User: The target is a DUF2262 domain-containing protein from Enterobacterales, possibly just one domain of it. The binder is a 64-residue helical minibinder.

Target sequence: MSVNMGFYEDDEGISVDLVLSVFGHFLVQCVNLESDSVDEKMKKDIDFLIKKQKNFSEKIATETQAYSKRIYGTDAKDLILLKVYLSPDEDNEFGFMFSTDLDEEHGIGIKFKGLAVKKIGSGETAFL

Starting binder: MSEREREELIGNIVVQNLKTLIERARNGDKSLKDARITLRAGKKYLPPEQFEELREIVYEVIEA

Predicted starting complex, target first:
């Protein structure tokens, strides 16, 4: 059964609120940046995101741990998913923005192509 | 965490990282494109007056 998607317009693009249970039991906005309508790219990207969320979670845990050790000298704790970004120019590209107790001002952003980590950095990395 | 709290965190994160990007762009370390994109990402989370103030700063860096 496919999920009935509640797509809505946002200033950043067409969006949907998702519960990605591997990250918590709350709605998170997933925005298709710079879009003005729902298309098949957006639907396919969201389907991949939902179906692969366990794989994303595992890779995110590994990458944020390595990043936090490198930048802050300790493992990240209490990561909270804030927002998910789909790319305007690339199929199958996902940005995840997290808050962290280690750096509440800058957060952590991770960009994926498929399940491969493209880059990790501060929060804006999720959409840049 | 509530939706409002998440939105406040997003706004704060975007603003702090925008300030860093502006400073790096002034020094030639980062592109103004990244600052523009980050400014836009903050628009809905910021009071209009604060957004316009930051927009003016980004455009001043362009003109320098």
């Amino acid at each position: 059964m496919s999920v009935n998607m509640g797509f809505y317009e946002d200033d950043e693009g067409i969006s949907v609120d998702l519960v990605l249970s591997v990250f918590g039991h709350f709605l998170v906005q997933c925005v298709n940046l710079e879009s003005d309508s729902v298309d098949e790219k957006m639907k396919k990207d969201i389907d991949f995101l939902i179906k692969k969320q366990k794989n994303f979670s595992e890779k995110i845990a590994t990458e944020t741990q390595a990043y936090s050790k490198r930048i802050y000298g300790t493992d990240a704790k209490d990561l909270i998913l804030l927002k998910v970004y789909l790319s305007p120019d690339e199929d199958n590209e996902f940005g995840f923005m997290f808050s962290t107790d280690l750096d509440e001002e800058h957060g952590i952003g991770i960009k994926f192509k498929g399940l491969a980590v493209k880059k990790i950095g501060s929060g804006e990395t999720a959409f840049l | 965490m509530s939706e409002r709290e998440r939105e406040e965190l997003i706004g704060n994160i975007v603003v702090q990282n925008l300030k860093t990007l502006i400073e790096r762009a002034r020094n030639g370390d980062k592109s103004l494109k990244d600052a523009r994109i980050t400014l836009r990402a903050g628009k809905k989370y910021l009071p209009p007056e604060q957004f316009e103030e930051l927009r003016e700063i980004v455009y001043e860096v362009i003109e320098a």

What is the site like?

Model: The target offers nonpolar surface at L82 and M97 on its strands and at F127 and L128, alongside acidic residues such as D10, E34 and E124. The binder meets it with its first two helices. All structures and binding effects here are computed, not measured. Each mutant is compared with the incumbent, the best design so far.

User: Binder I13, in helix 1, rests against target H106 and G107. Say what I13T does to the interaction.

Model: It is predicted to loosen it greatly. No reliable pose emerges, so the new contacts are unknown. Threonine is probably too small and polar to replace isoleucine here.

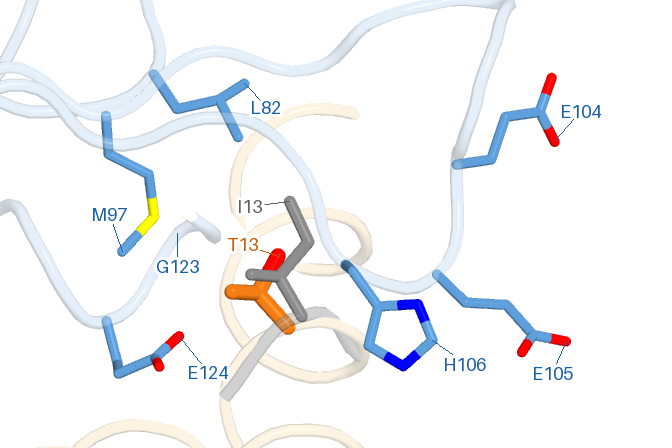
I13T overlaid on the incumbent's pose, with the old side chain gray, the new one orange and target residues, including M97, H106 and G123, blue. Throughout, dashed lines are the polar contacts of just the one model drawn; the description keeps to bonds found in a majority of the models.

User: Binder T20, in helix 1, only grazes target H106. Is the T20H mutant worse at binding than the incumbent?

Model: No, it is predicted to be better and becomes the incumbent. H20 hydrogen-bonds to target E124, probably thanks to its longer reach. Binder I13 also gains packing against target M97 and G123, although binder N17 loses its contacts with target H106.

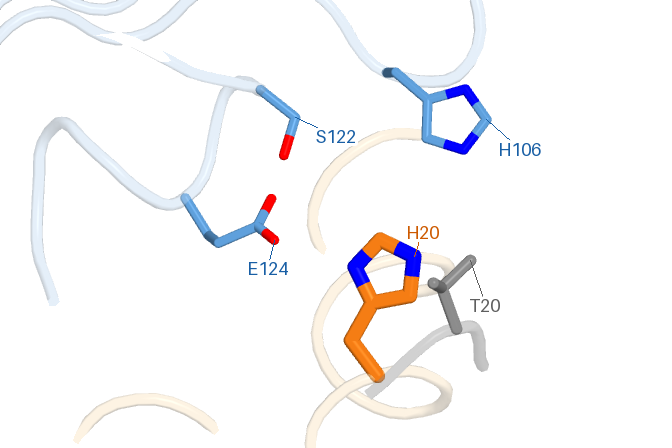
T20H with target H106, S122 and E124.

User: Binder R6, in helix 1, lies against target L82, and binder Y45, in helix 2, hydrogen-bonds to target K83. Choose one label for R6W with Y45D: beneficial, detrimental, or neutral.

Model: Detrimental, with a large predicted loss and no dependable pose. Tryptophan may be too bulky, or aspartate too short, but this pair cannot separate the two.

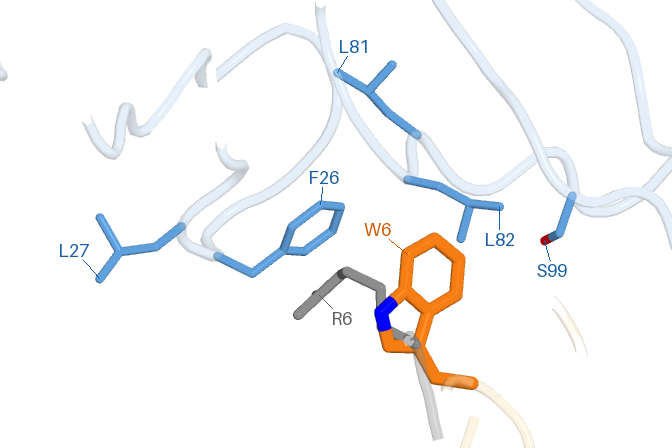
R6W overlaid on the incumbent's pose, near target F26, L27 and L82.

User: Neither binder E8, in helix 1, nor I62, in helix 3, touches the target consistently. What do E8R and I62L do together?

Model: They tighten the modelled interaction, and both are carried forward. R8 brushes target E104, L62 makes no lasting contact, and binder R40 picks up a salt bridge to target E34. A positive charge plausibly suits this acidic surface, though neither edit can be credited alone.

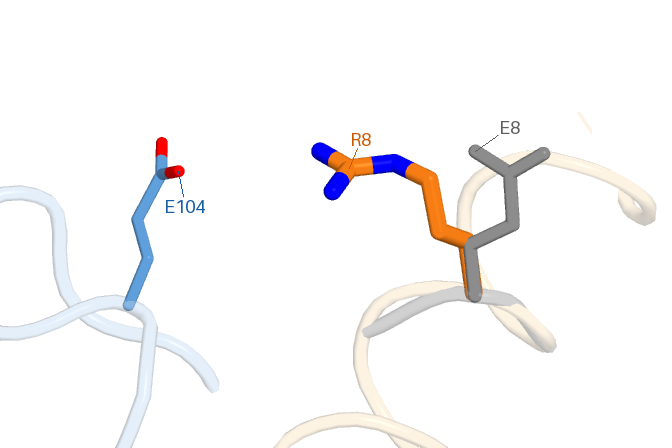
E8R beside target E104.

User: Binder R36 and R40, in helix 2, both form salt bridges with target E34, and R36 also packs against it. Is the R36K and R40Y mutant worse than the incumbent?

Model: Yes, its predicted binding is far worse. K36 has no stable contact, and Y40 only skims target E12. Losing both salt bridges is the likely cause, and new packing on target F127 does not compensate.

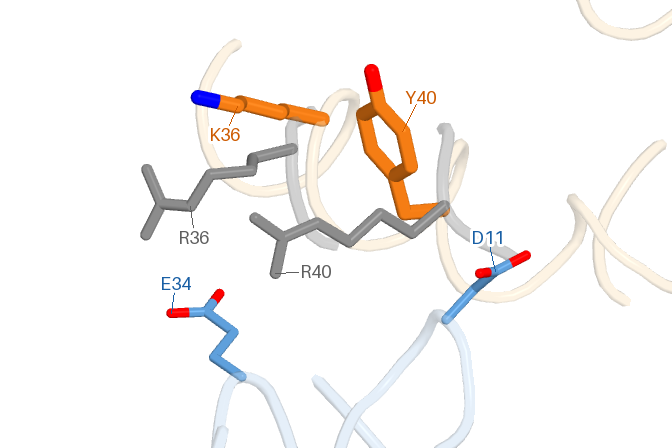
R36K and R40Y with target D11 and E34.

User: Back to binder Y45 and its hydrogen bond to target K83. Is Y45D alone beneficial, detrimental, or neutral?

Model: Strongly detrimental in the prediction. D45 hardly reaches target K83, and the bond from binder H20 to target E124 also goes. Reach seems to matter more than a complementary charge. This edit could explain the earlier loss alongside R6W, leaving tryptophan's effect unknown.

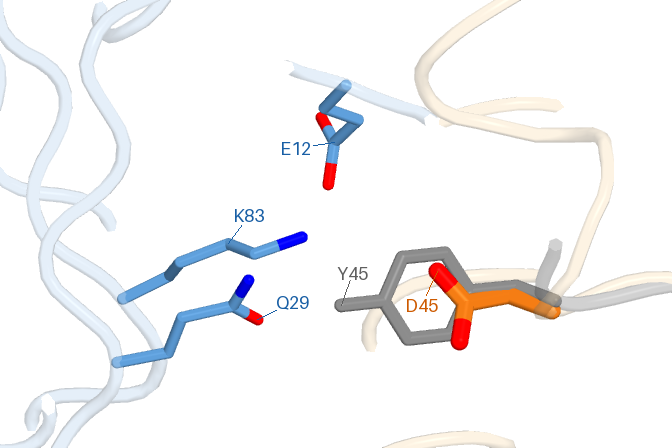
Y45D with target E12, Q29 and K83.

User: Binder R36 lies against target E34 and pairs with its charge. Say what R36H does to the interaction.

Model: It is expected to loosen it. H36 makes only glancing contact with target E34, probably because histidine is shorter than arginine and mostly uncharged.

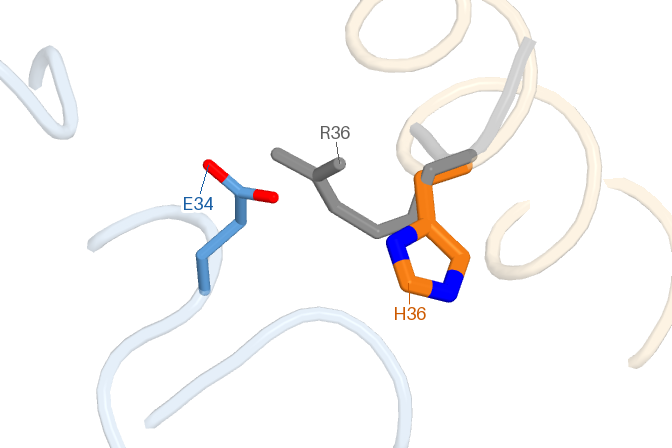
R36H beside target E34.

User: Binder R40 also bridges to target E34. Does the R40T mutant bind worse than the incumbent?

Model: Yes, far worse, as modelled. The pose shifts, and T40 instead sits against target E105 and hydrogen-bonds to its backbone. The long, charged arginine may help keep helix 2 in place.

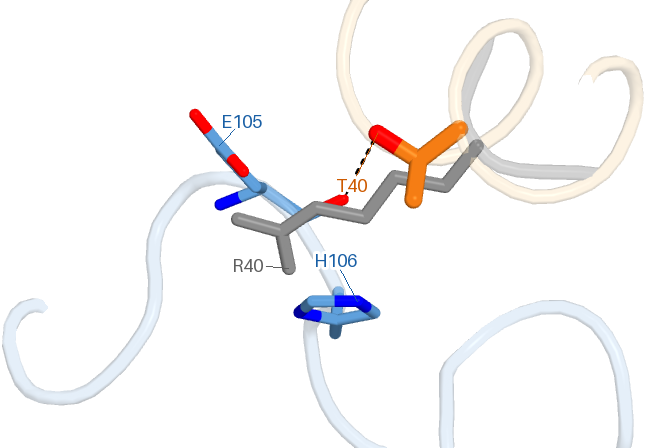
R40T near target E105 and H106, with the old binder overlaid on the new pose.

User: In helix 1, binder R8 brushes target E104, while binder L9 packs against target L82 and E104. Label R8I with L9I: beneficial, detrimental, or neutral.

Model: Neutral by prediction, so the incumbent stays. Neither new residue holds target E104, but I9 still meets target L82. That nonpolar packing may be all this stretch needs.

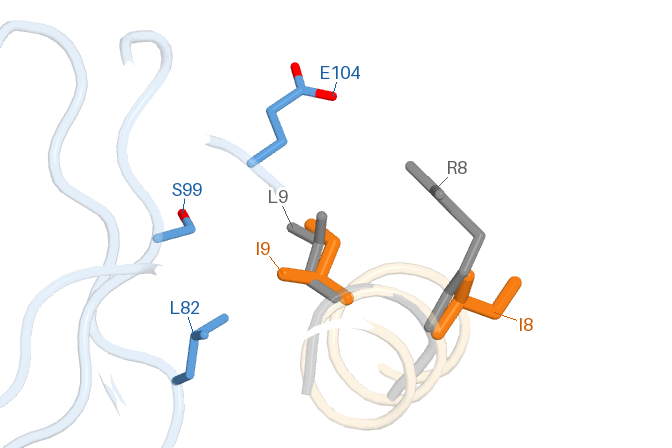
R8I and L9I with target L82, S99 and E104.

User: In helix 2, binder I37 packs against target E34, F127 and L128. Binder K44 forms salt bridges with target D10 and E12 and a hydrogen bond with Q29, close to the target's like-charged K83. What do I37A and K44Y do together?

Model: They sharply loosen the predicted interaction, leaving no trustworthy pose. Either lost hydrophobic bulk or lost charge pairing could be responsible.

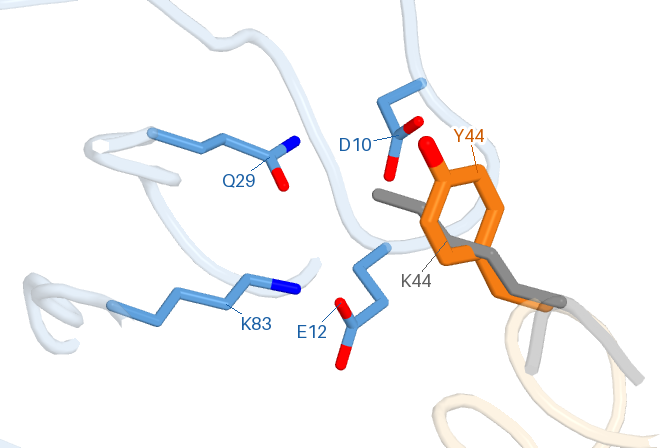
K44Y, from the mutant that also carries I37A, with target D10, E12, Q29 and K83.

User: Binder M1, ahead of helix 1, touches target I80, and binder R40 pairs with target E34. Is the M1F and R40N mutant worse than the incumbent?

Model: Yes, it is computed to be far worse, and its placement is uncertain. The loss with R40T makes R40N the likelier cause, but M1F may contribute.

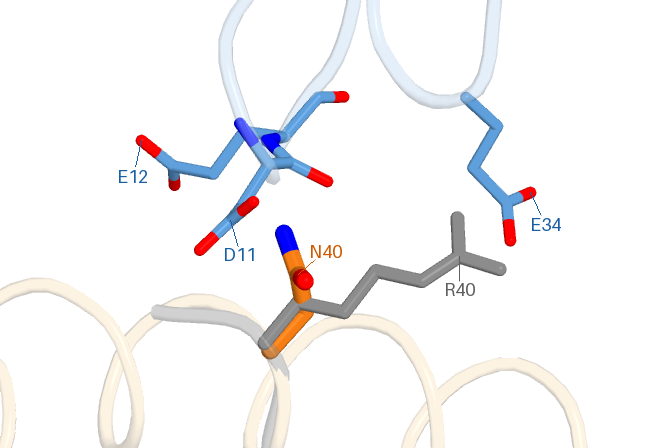
R40N overlaid on the incumbent's pose, near target D11, E12 and E34.

User: Binder N17, in helix 1, sits against target E124 and F127. Choose a label for N17A: beneficial, detrimental, or neutral.

Model: Beneficial for predicted binding, and this mutant becomes the incumbent. A17 keeps the contact with target E124, while binder N12 and T38 gain packing on target E105 and F127, respectively. Alanine favors helices, and its small size may let its neighbors settle onto the target.

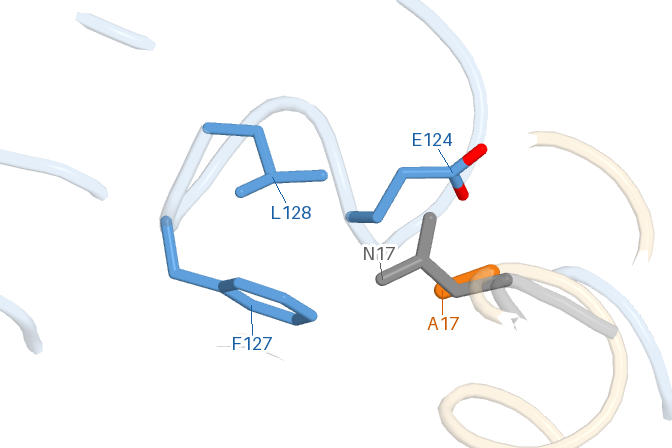
N17A with target E124, F127 and L128.

User: Binder R6 now rests on target F26 and hydrogen-bonds to the backbone of target L81. Binder A41, in helix 2, just reaches target E12. Say what R6K with A41R does.

Model: Nothing notable; the predicted interaction holds and the incumbent stays. K6 bonds to the backbone of target L27, and R41 forms salt bridges with target E12 and E34 and packs on F127. Binder R36 and I37 lose packing on target E34, so gains and losses may cancel.

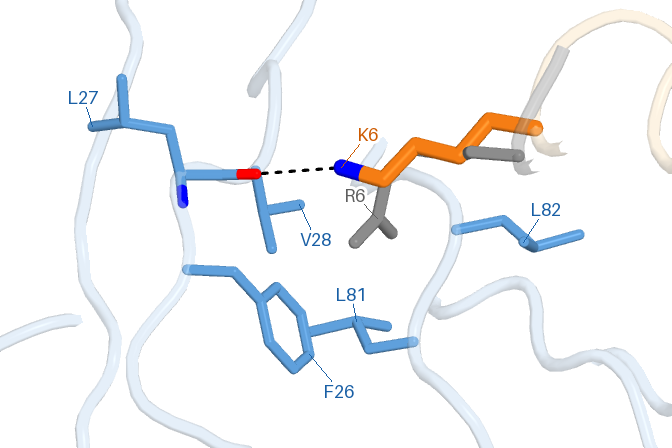
R6K with target F26, L27, L81 and L82.

User: Binder Q16, in helix 1, lies against target E105 and H106. Is the Q16S mutant worse at binding?

Model: No, the two are predicted to be comparable, and the edit is not kept. S16 only grazes those residues, suggesting that glutamine's packing adds little.

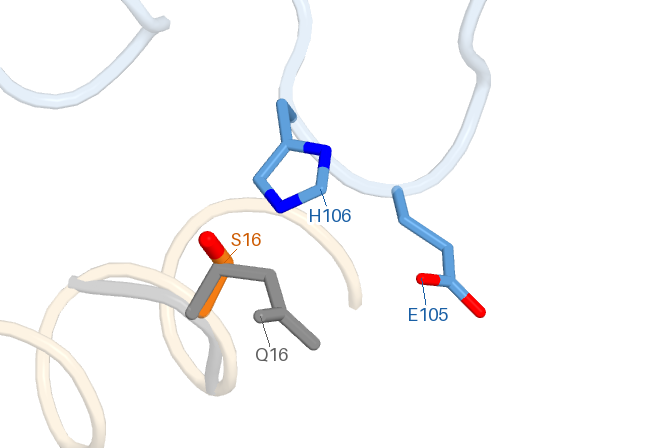
Q16S with target E105 and H106.

User: Binder K44 still engages target D10, E12 and Q29, near target K83. Is K44A beneficial, detrimental, or neutral?

Model: Neutral as modelled, so the incumbent stands. A44 scarcely contacts target D11 and E12, and binder R40 trades its bridge to target E34 for a bond to the backbone of target D11. Relief of repulsion from target K83 may offset the lost salt bridges.

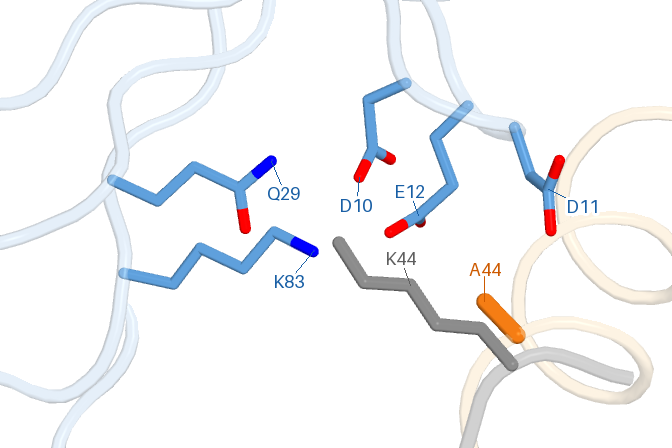
K44A with target D10, D11, E12, Q29 and K83.

User: Starting from that same lysine and its polar contacts, what does K44Y alone do to the interaction?

Model: Nothing notable; predicted binding holds and the incumbent is unchanged. Y44 makes no persistent contact, so the lysine again looks dispensable. This points to I37A as the cause of the earlier paired loss, although that mutant lacked N17A.

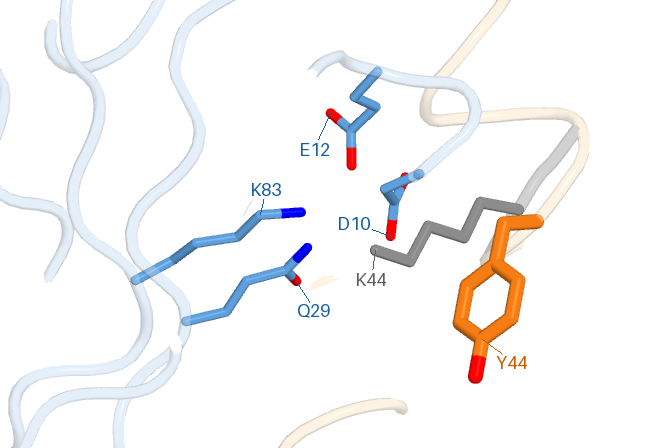
K44Y with target D10, E12, Q29 and K83.

User: Which design ranks best overall?

Model: The one carrying E8R, N17A, T20H and I62L. It is predicted to bind far better than the start, with a confidently modelled interface.

Final binder: MSERERERLIGNIVVQALKHLIERARNGDKSLKDARITLRAGKKYLPPEQFEELREIVYEVLEA

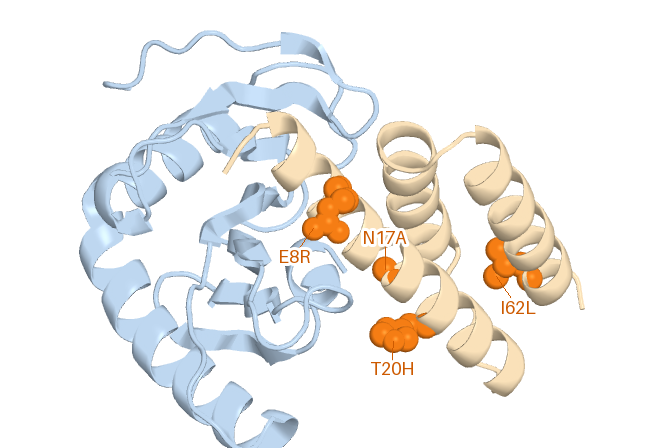
The whole final complex, with the target pale blue, the binder pale orange and the side chains that differ from the start as orange spheres.

User: What does this target want from a binder?

Model: The predictions favor hydrophobic bulk at binder I13, against target M97, H106, G107 and G123, and probably at binder I37, against target F127 and L128. Around these, they favor polar side chains with enough reach: binder R36 and R40 for target E34, binder Y45 for target K83, and binder H20 for target E124. At binder position 17, they prefer a small alanine to asparagine.

Binder positions 16 and 44 tolerate the replacements tried, as do 8 with 9 and 6 with 41 in pairs, so a visible contact need not add predicted affinity. The changes to avoid are a small polar residue at binder position 13, shorter uncharged replacements for the arginines at 36 and 40, aspartate at 45 and, most likely, trimming 37 to alanine.